Interviewer: The target is a CdiI immunity protein domain-containing protein from Erwiniaceae: MNKSYKNTGTLIRVFFGQDYDLFGETVEEILDSYLETENPKTAAKVCQEAEYLLSLNDQALTEAFESISQGEFYPEPWGETARTFLEKIKSHLSARL

The starting antibody Fv is: VH: QVQLQESGPGLVKPSETLSLTCTVSGFDVSRGPWHWVRQAPGKGLEWLGVIGYKGRTKYNTPFTSRLTISVDTSKNQFSLKLSSVTAADTAVYYCARLYFFAMDHWGQGTLVTVSS VL: EIVLTQSPDFQSVTPKEKVTITCRASQSVGDSLHWYQQKPDQSPKLLIKHASELLSGIPSRFSGSGSGTDFTLTINSLEAEDAATYYCQQRGGGTRTFGQGTKLEIK

Co-folded model of the target and the binder:
């Protein structure tokens, strides 16, 4: 597996960073912007990374998510947890790939 | 492949509005983000602003009162208007798709001189 | 506003030398720091994204490192074609800013 979760990290830091409102108002709108910009192979890698992250227990997932986000994204203001946010990413992207 | 080309007047009088257009080829302009960056002669790069999804904009702080960036989907273009220009606004103006996942793309730049 | 300060402003260099350029951010930008090269009369060109990720087609003599506030661009064996101005650029603040630039000339 990709230990760095490179593709998921790029999605989070670029699209859900401080400039998120350039891409949408909701998680789903922002993910649609991502899909319009990124090729399907890279989006599929995000789904694979999310699936692996979701296999972790909650403590390990939270630690991995904090490492990936690098303080640039917190799910709580969006009404999410690390787990529900990753579930949303995987579900939304896979349904459209 | 995405290509960007600036166009507009090379000379603008002080106090008037600088207006430039960027024509986008090979990509739908509605799928931003799209940036304007300028470079005064002999100086460094200065980011002006960006237009993103659904026409959302952000402007660099010194320009918030003078700068407008917009999109024309029928012509596949995005545009810059900078009001109340002075000689300090003389620069090469670039339109760009700054790094966004895979690559960045820049126009070739167009010199705009602000002079009486 | 996040200010990026590069060092040095200018350096005259000999081919084959190792060149190091620094970029210091006034606030942490995480790894959201990118390096551009601009040759005379050309548009800027992205070299390194996210502090250390080399873009496809960029020679391996280029490398980047750092996180937070202190970043370095290294050219391990300078070639004549590397004479250019180098800019760091951040996306971690509310706006995007560039450093003032570092000009490299060949002796």

Designer: All structures and effects on binding here are computed predictions, not measurements.

Interviewer: With each chain numbered sequentially, H: and L: marking the binder's heavy and light chains and target residues unprefixed, would L:aspartate 31 to serine, L:glycine 92 to serine and L:glycine 94 to aspartate hurt binding?

Designer: Yes, they're predicted to hurt, so the start remains the running best. The swaps remove the charge that pairs L:Asp31 with Arg13 and put an acid where L:Gly94 grazes Asp19. Either might cost something, but this variant's placement is too uncertain to tell.

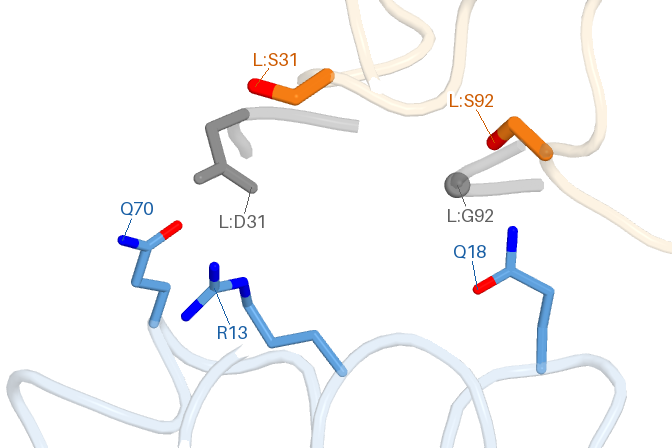
L:aspartate 31 to serine and L:glycine 92 to serine near Arg13, Gln18 and Gln70, with old side chains gray, new ones orange and target residues blue. Only one of the repeated predictions is pictured each time, with dashes for its possible hydrogen bonds; a bond that most other predictions lack is treated as absent in the text.

Interviewer: Would H:tyrosine 53 to aspartate make the binder better?

Designer: Probably not; it looks unchanged, and tyrosine stays. Aspartate keeps the backbone hydrogen bond with Leu22 and the contact with Phe23. It adds a hydrogen bond to Ser33, while H:Arg56 loses its salt bridge to Glu25, perhaps an even trade.

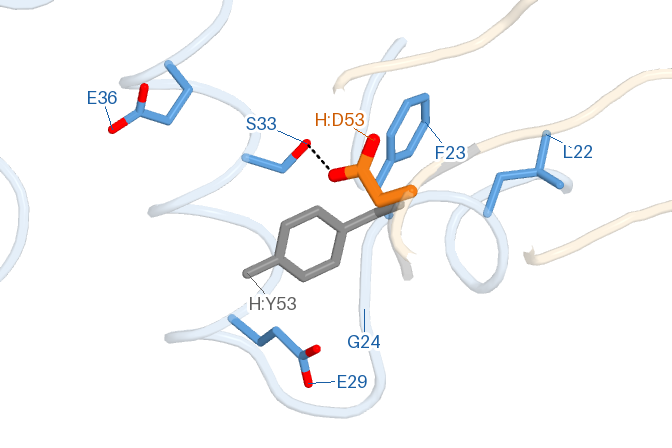
H:tyrosine 53 to aspartate, with target Leu22, Phe23 and Ser33.

Interviewer: Before I order H:arginine 31 to lysine, H:glycine 32 to histidine and L:arginine 91 to serine, do they hurt binding?

Designer: No, they're predicted to help, and this becomes the running best. H:Lys31 rests on Glu36 as arginine did, H:His32 gains a contact with Thr37, and L:Ser91 gives up glancing contacts with Val14, Gln18 and Asp19. The binder also shifts, bringing H:Leu98 against Phe23 and H:Arg56 into a salt bridge with Asp21. No single swap can take the credit.

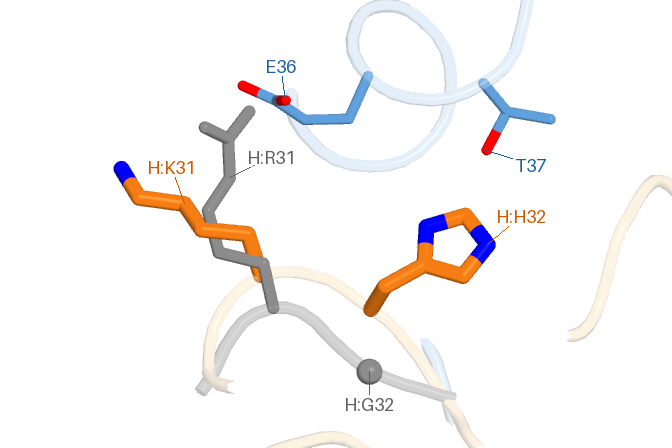
H:arginine 31 to lysine and H:glycine 32 to histidine near target Glu36 and Thr37, with the old binder laid onto the new pose.

Interviewer: Can you tell me whether H:tyrosine 53 to valine improves or worsens binding?

Designer: It improves predicted binding greatly, and is carried forward. Tyrosine spreads across Phe23, Gly24, Glu25 and Glu29, hydrogen-bonding to the last. Valine keeps just the Phe23 contact and the backbone bond to Leu22, while neighbouring H:Lys54 settles against Gly24 and Glu29. Since aspartate made no difference, shrinking alone seems insufficient; a compact, nonpolar side chain may suit Phe23 while leaving the lysine room.

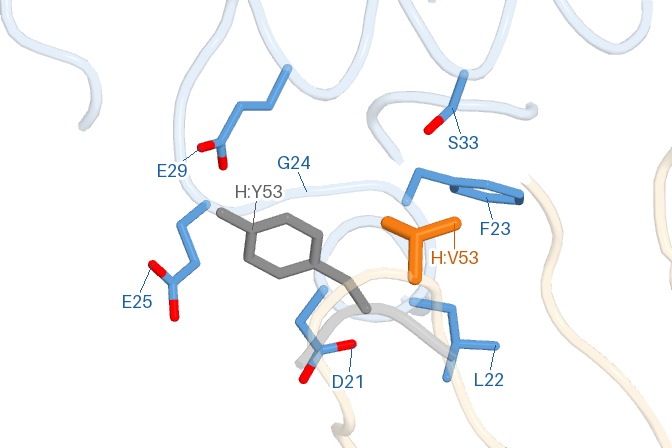
H:tyrosine 53 to valine, with target Leu22, Phe23, Gly24 and Glu29.

Interviewer: Is H:glycine 52 to serine expected to increase affinity?

Designer: No; a large decrease is expected, so glycine stays. It only brushes Leu22, and the serine variant cannot be placed reliably. There may be no room for a side chain, or the loop may need a backbone shape that glycine adopts more easily.

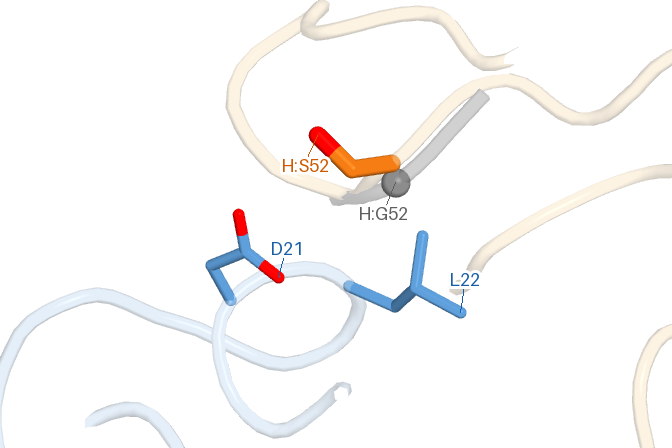
H:glycine 52 to serine, beside target Asp21 and Leu22.

Interviewer: Would L:serine 32 to tyrosine with L:glycine 92 to asparagine hurt how this binder sticks?

Designer: No, the prediction is that they help, and both join the running best. L:Ser32 has no lasting contact, whereas the longer tyrosine hydrogen-bonds to Glu72. L:Asn92 loses glycine's backbone bond to Gln18, and elsewhere H:Phe100 gains contact with Val14. The tyrosine's reach is a plausible explanation, though the pair doesn't isolate it.

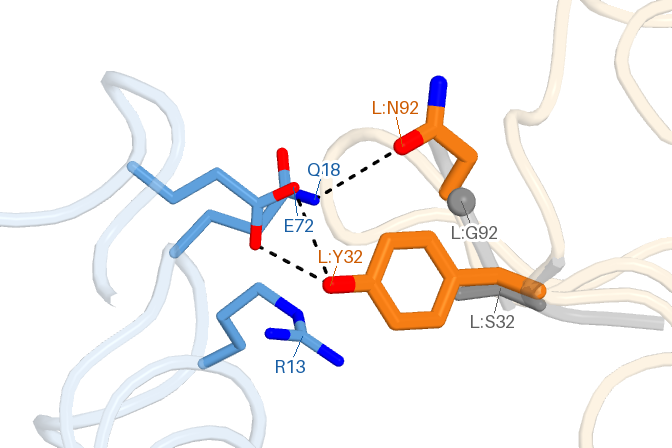
L:serine 32 to tyrosine and L:glycine 92 to asparagine, with target Arg13, Gln18 and Glu72.

Interviewer: Would H:phenylalanine 27 to lysine, H:arginine 56 to leucine and L:glycine 93 to lysine make the binder better?

Designer: Probably not; it looks unchanged, and none is kept. Either residue at H:27 only skims Glu36, and L:93 bonds to Gln18 through its backbone, which lysine preserves. H:Leu56 still lies against Asp21 but cannot form arginine's salt bridge, and H:Lys31 loses one with Glu36. Those two bridges may contribute little.

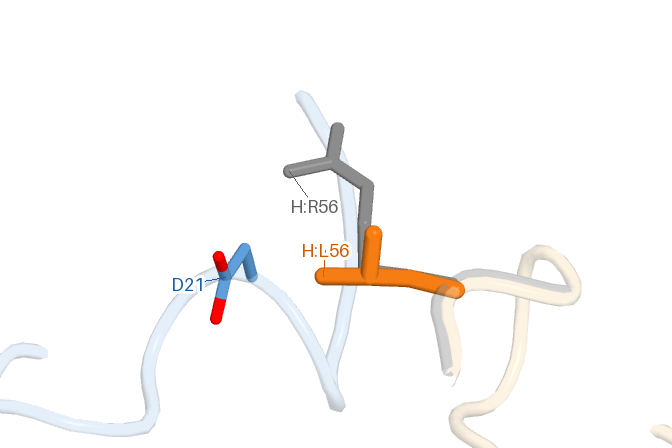
H:arginine 56 to leucine, beside target Asp21.

Interviewer: Before I put H:phenylalanine 101 to lysine on the order sheet, does it hurt binding?

Designer: No, it's actually predicted to help, and it enters the running best. Phenylalanine lies against Val14 and Asp19, offering the acid no charged partner. Lysine keeps the Val14 contact and forms a salt bridge with Asp19. Its hydrocarbon stem and positive tip seem to match this partly greasy, partly acidic spot. H:Lys54 also regains its packing against Glu29.

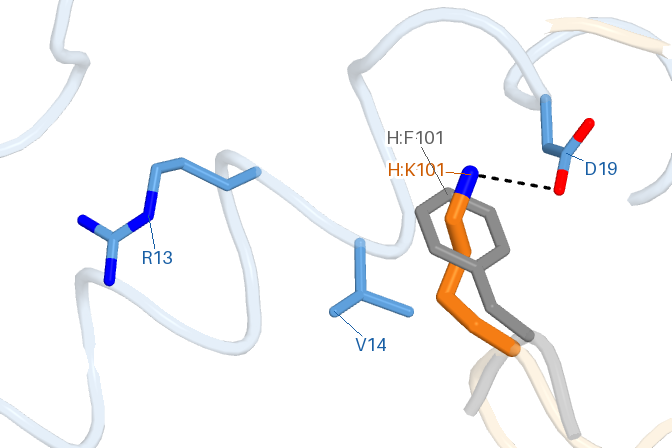
H:phenylalanine 101 to lysine, with target Arg13, Val14 and Asp19.

Interviewer: Do H:phenylalanine 100 to serine, L:tyrosine 32 to asparagine and L:asparagine 92 to tyrosine improve or worsen binding?

Designer: They worsen it in the prediction, so the running best stands. H:Phe100 nestles among Thr10, Val14, Phe15, Thr37 and Glu38, while serine hardly reaches Val14. L:Asn32 retains the hydrogen bond to Glu72 without tyrosine's packing, and L:92 remains marginal. Losing the phenylalanine ring is my inferred cause. New salt bridges, from H:Lys101 to Glu72 and L:Asp31 to Arg13, don't rescue the variant.

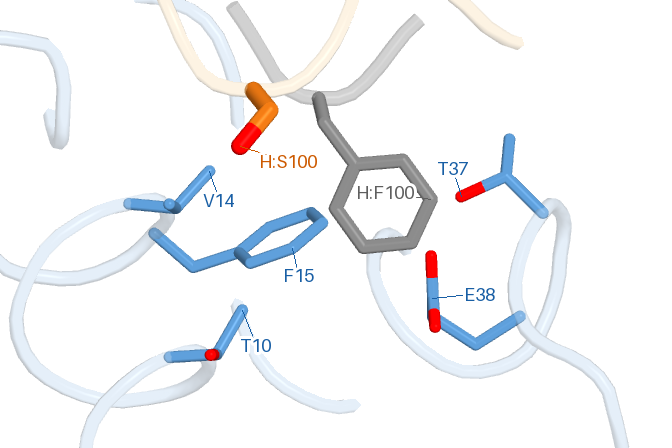
H:phenylalanine 100 to serine, among target Thr10, Val14, Phe15, Thr37 and Glu38.

Interviewer: Is H:lysine 58 to arginine expected to increase affinity?

Designer: No; no change is expected, and lysine stays. Both bridge Asp19 and Asp21, hydrogen-bond to the Gln18 backbone and lean on Leu22. Either long, positive side chain appears to serve.

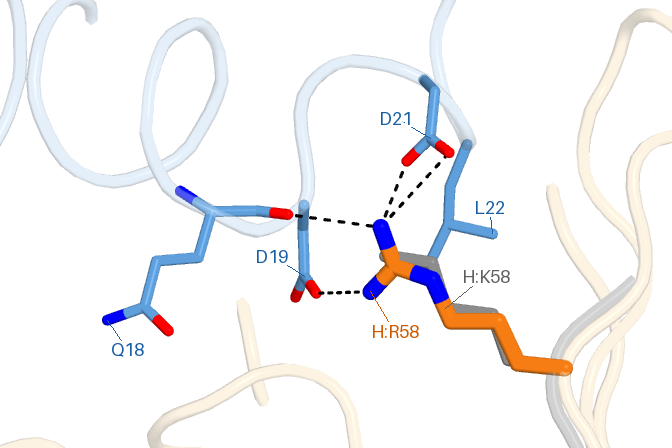
H:lysine 58 to arginine, with target Gln18, Asp19, Asp21 and Leu22.

Interviewer: Would H:arginine 97 to histidine with H:lysine 101 to arginine hurt how the binder sticks?

Designer: No, no real effect is predicted, and neither is adopted. H:His97 loses only a faint contact with Glu36. H:Arg101 keeps Val14 and Asp19, adding a salt bridge to Glu72 and a hydrogen bond to the Arg13 backbone. Lysine may already supply what matters, unless the two swaps offset each other.

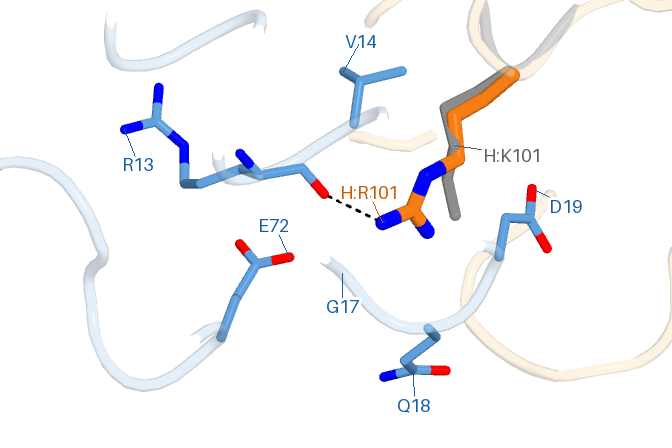
H:lysine 101 to arginine, with target Arg13, Val14, Asp19 and Glu72.

Interviewer: Would H:arginine 56 to tyrosine plus L:tyrosine 32 to histidine make the binder better?

Designer: Probably not; it looks level with the running best, which stays. H:Tyr56 exchanges the Asp21 salt bridge for a hydrogen bond to Glu25, and L:Asp31 pairs with Arg13. L:His32 both touches and hydrogen-bonds to Glu72 as tyrosine does, suggesting that either polar ring fits.

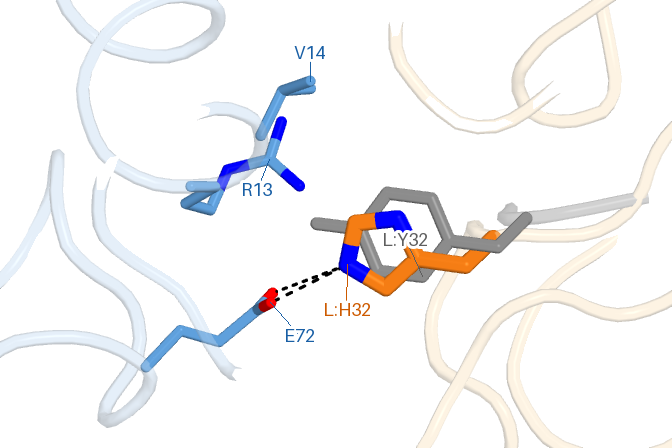
L:tyrosine 32 to histidine, with target Arg13, Val14 and Glu72.

Interviewer: Before I order H:lysine 31 to histidine, tell me: does it hurt binding?

Designer: No, it's predicted to be essentially neutral, so lysine remains. Histidine keeps the contact with Glu36 and adds a hydrogen bond to it, which may merely replace one to water.

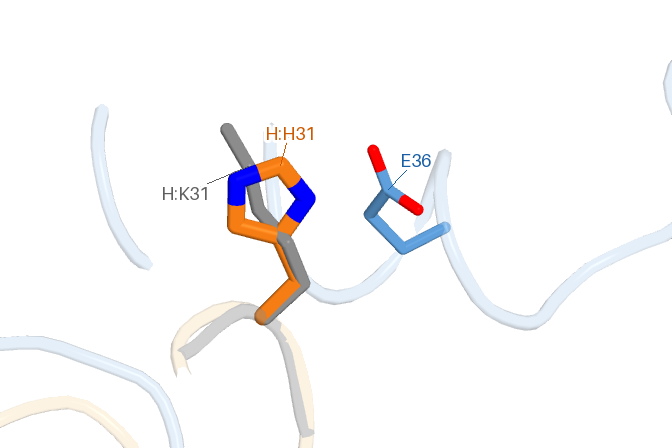
H:lysine 31 to histidine, beside target Glu36.

Interviewer: Does H:histidine 32 to asparagine improve or worsen binding?

Designer: Neither; the prediction looks neutral, and histidine stays. It sits against Glu36, whereas asparagine only grazes Thr37. That packing seems dispensable in this design.

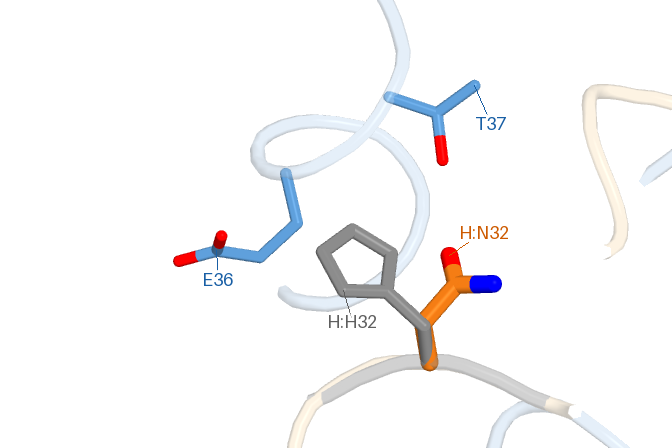
H:histidine 32 to asparagine, with target Glu36 and Thr37.

Interviewer: Are H:lysine 54 to arginine, H:leucine 98 to phenylalanine and H:tyrosine 99 to leucine expected to increase affinity?

Designer: No; a large decrease is expected, and they are dropped. H:Arg54 keeps the Glu29 salt bridge but loses Glu25, H:Phe98 still meets Phe23, and H:Leu99 largely loses tyrosine's contact with Thr37. These modest changes don't explain so large a fall, and no one swap can be blamed.

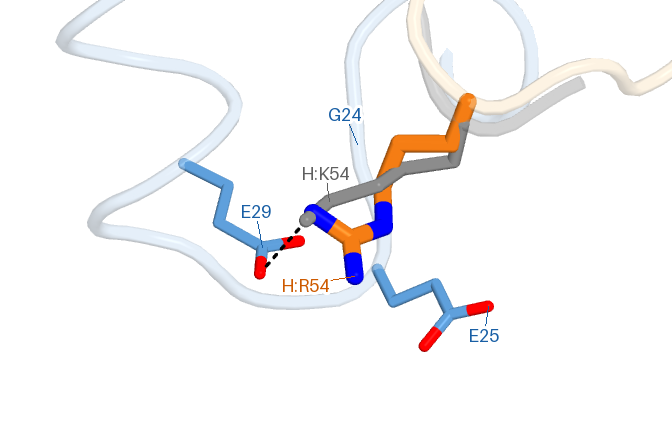
H:lysine 54 to arginine, with target Gly24, Glu25 and Glu29.

Interviewer: Which design comes out best overall?

Designer: The one carrying H:Lys31, H:His32, H:Val53, H:Lys101, L:Tyr32, L:Ser91 and L:Asn92. It is predicted to bind far better than the start, with a confidently modelled interface: VH: QVQLQESGPGLVKPSETLSLTCTVSGFDVSKHPWHWVRQAPGKGLEWLGVIGVKGRTKYNTPFTSRLTISVDTSKNQFSLKLSSVTAADTAVYYCARLYFKAMDHWGQGTLVTVSS VL: EIVLTQSPDFQSVTPKEKVTITCRASQSVGDYLHWYQQKPDQSPKLLIKHASELLSGIPSRFSGSGSGTDFTLTINSLEAEDAATYYCQQSNGGTRTFGQGTKLEIK

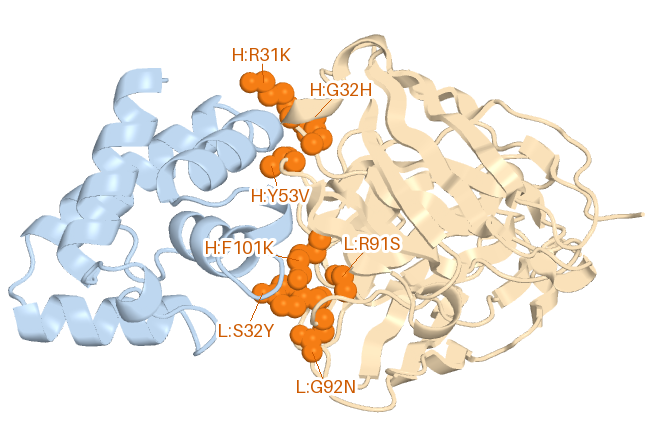
The whole final complex, with the target pale blue, the binder pale orange and side chains that differ from the start as orange spheres.

Interviewer: What does this target want from a binder?

Designer: The predictions favor nonpolar cover for two patches. Leu22 and Phe23 take H:Pro33, H:Val50, H:Leu98 and a compact H:Val53, whose backbone bonds to Leu22. The patch around Val14 and Phe15 takes the aromatic ring of H:Phe100.

Around them, they favor long, positive side chains facing acids: lysine or arginine at H:58 and H:101 for Asp19, joined by L:Arg96, and H:Lys54 for Glu29. A polar ring at L:32 suits Glu72. Positions H:31, H:32 and H:56 tolerate the alternatives tried, and extra polar contacts alone often bring no gain.

They argue against replacing H:Gly52 even with serine, and against tyrosine or aspartate over valine at H:53. With less certainty about the individual swaps, they also discourage stripping the ring from H:100, changing H:54, H:98 and H:99 together, or placing an acid at L:94 near Asp19.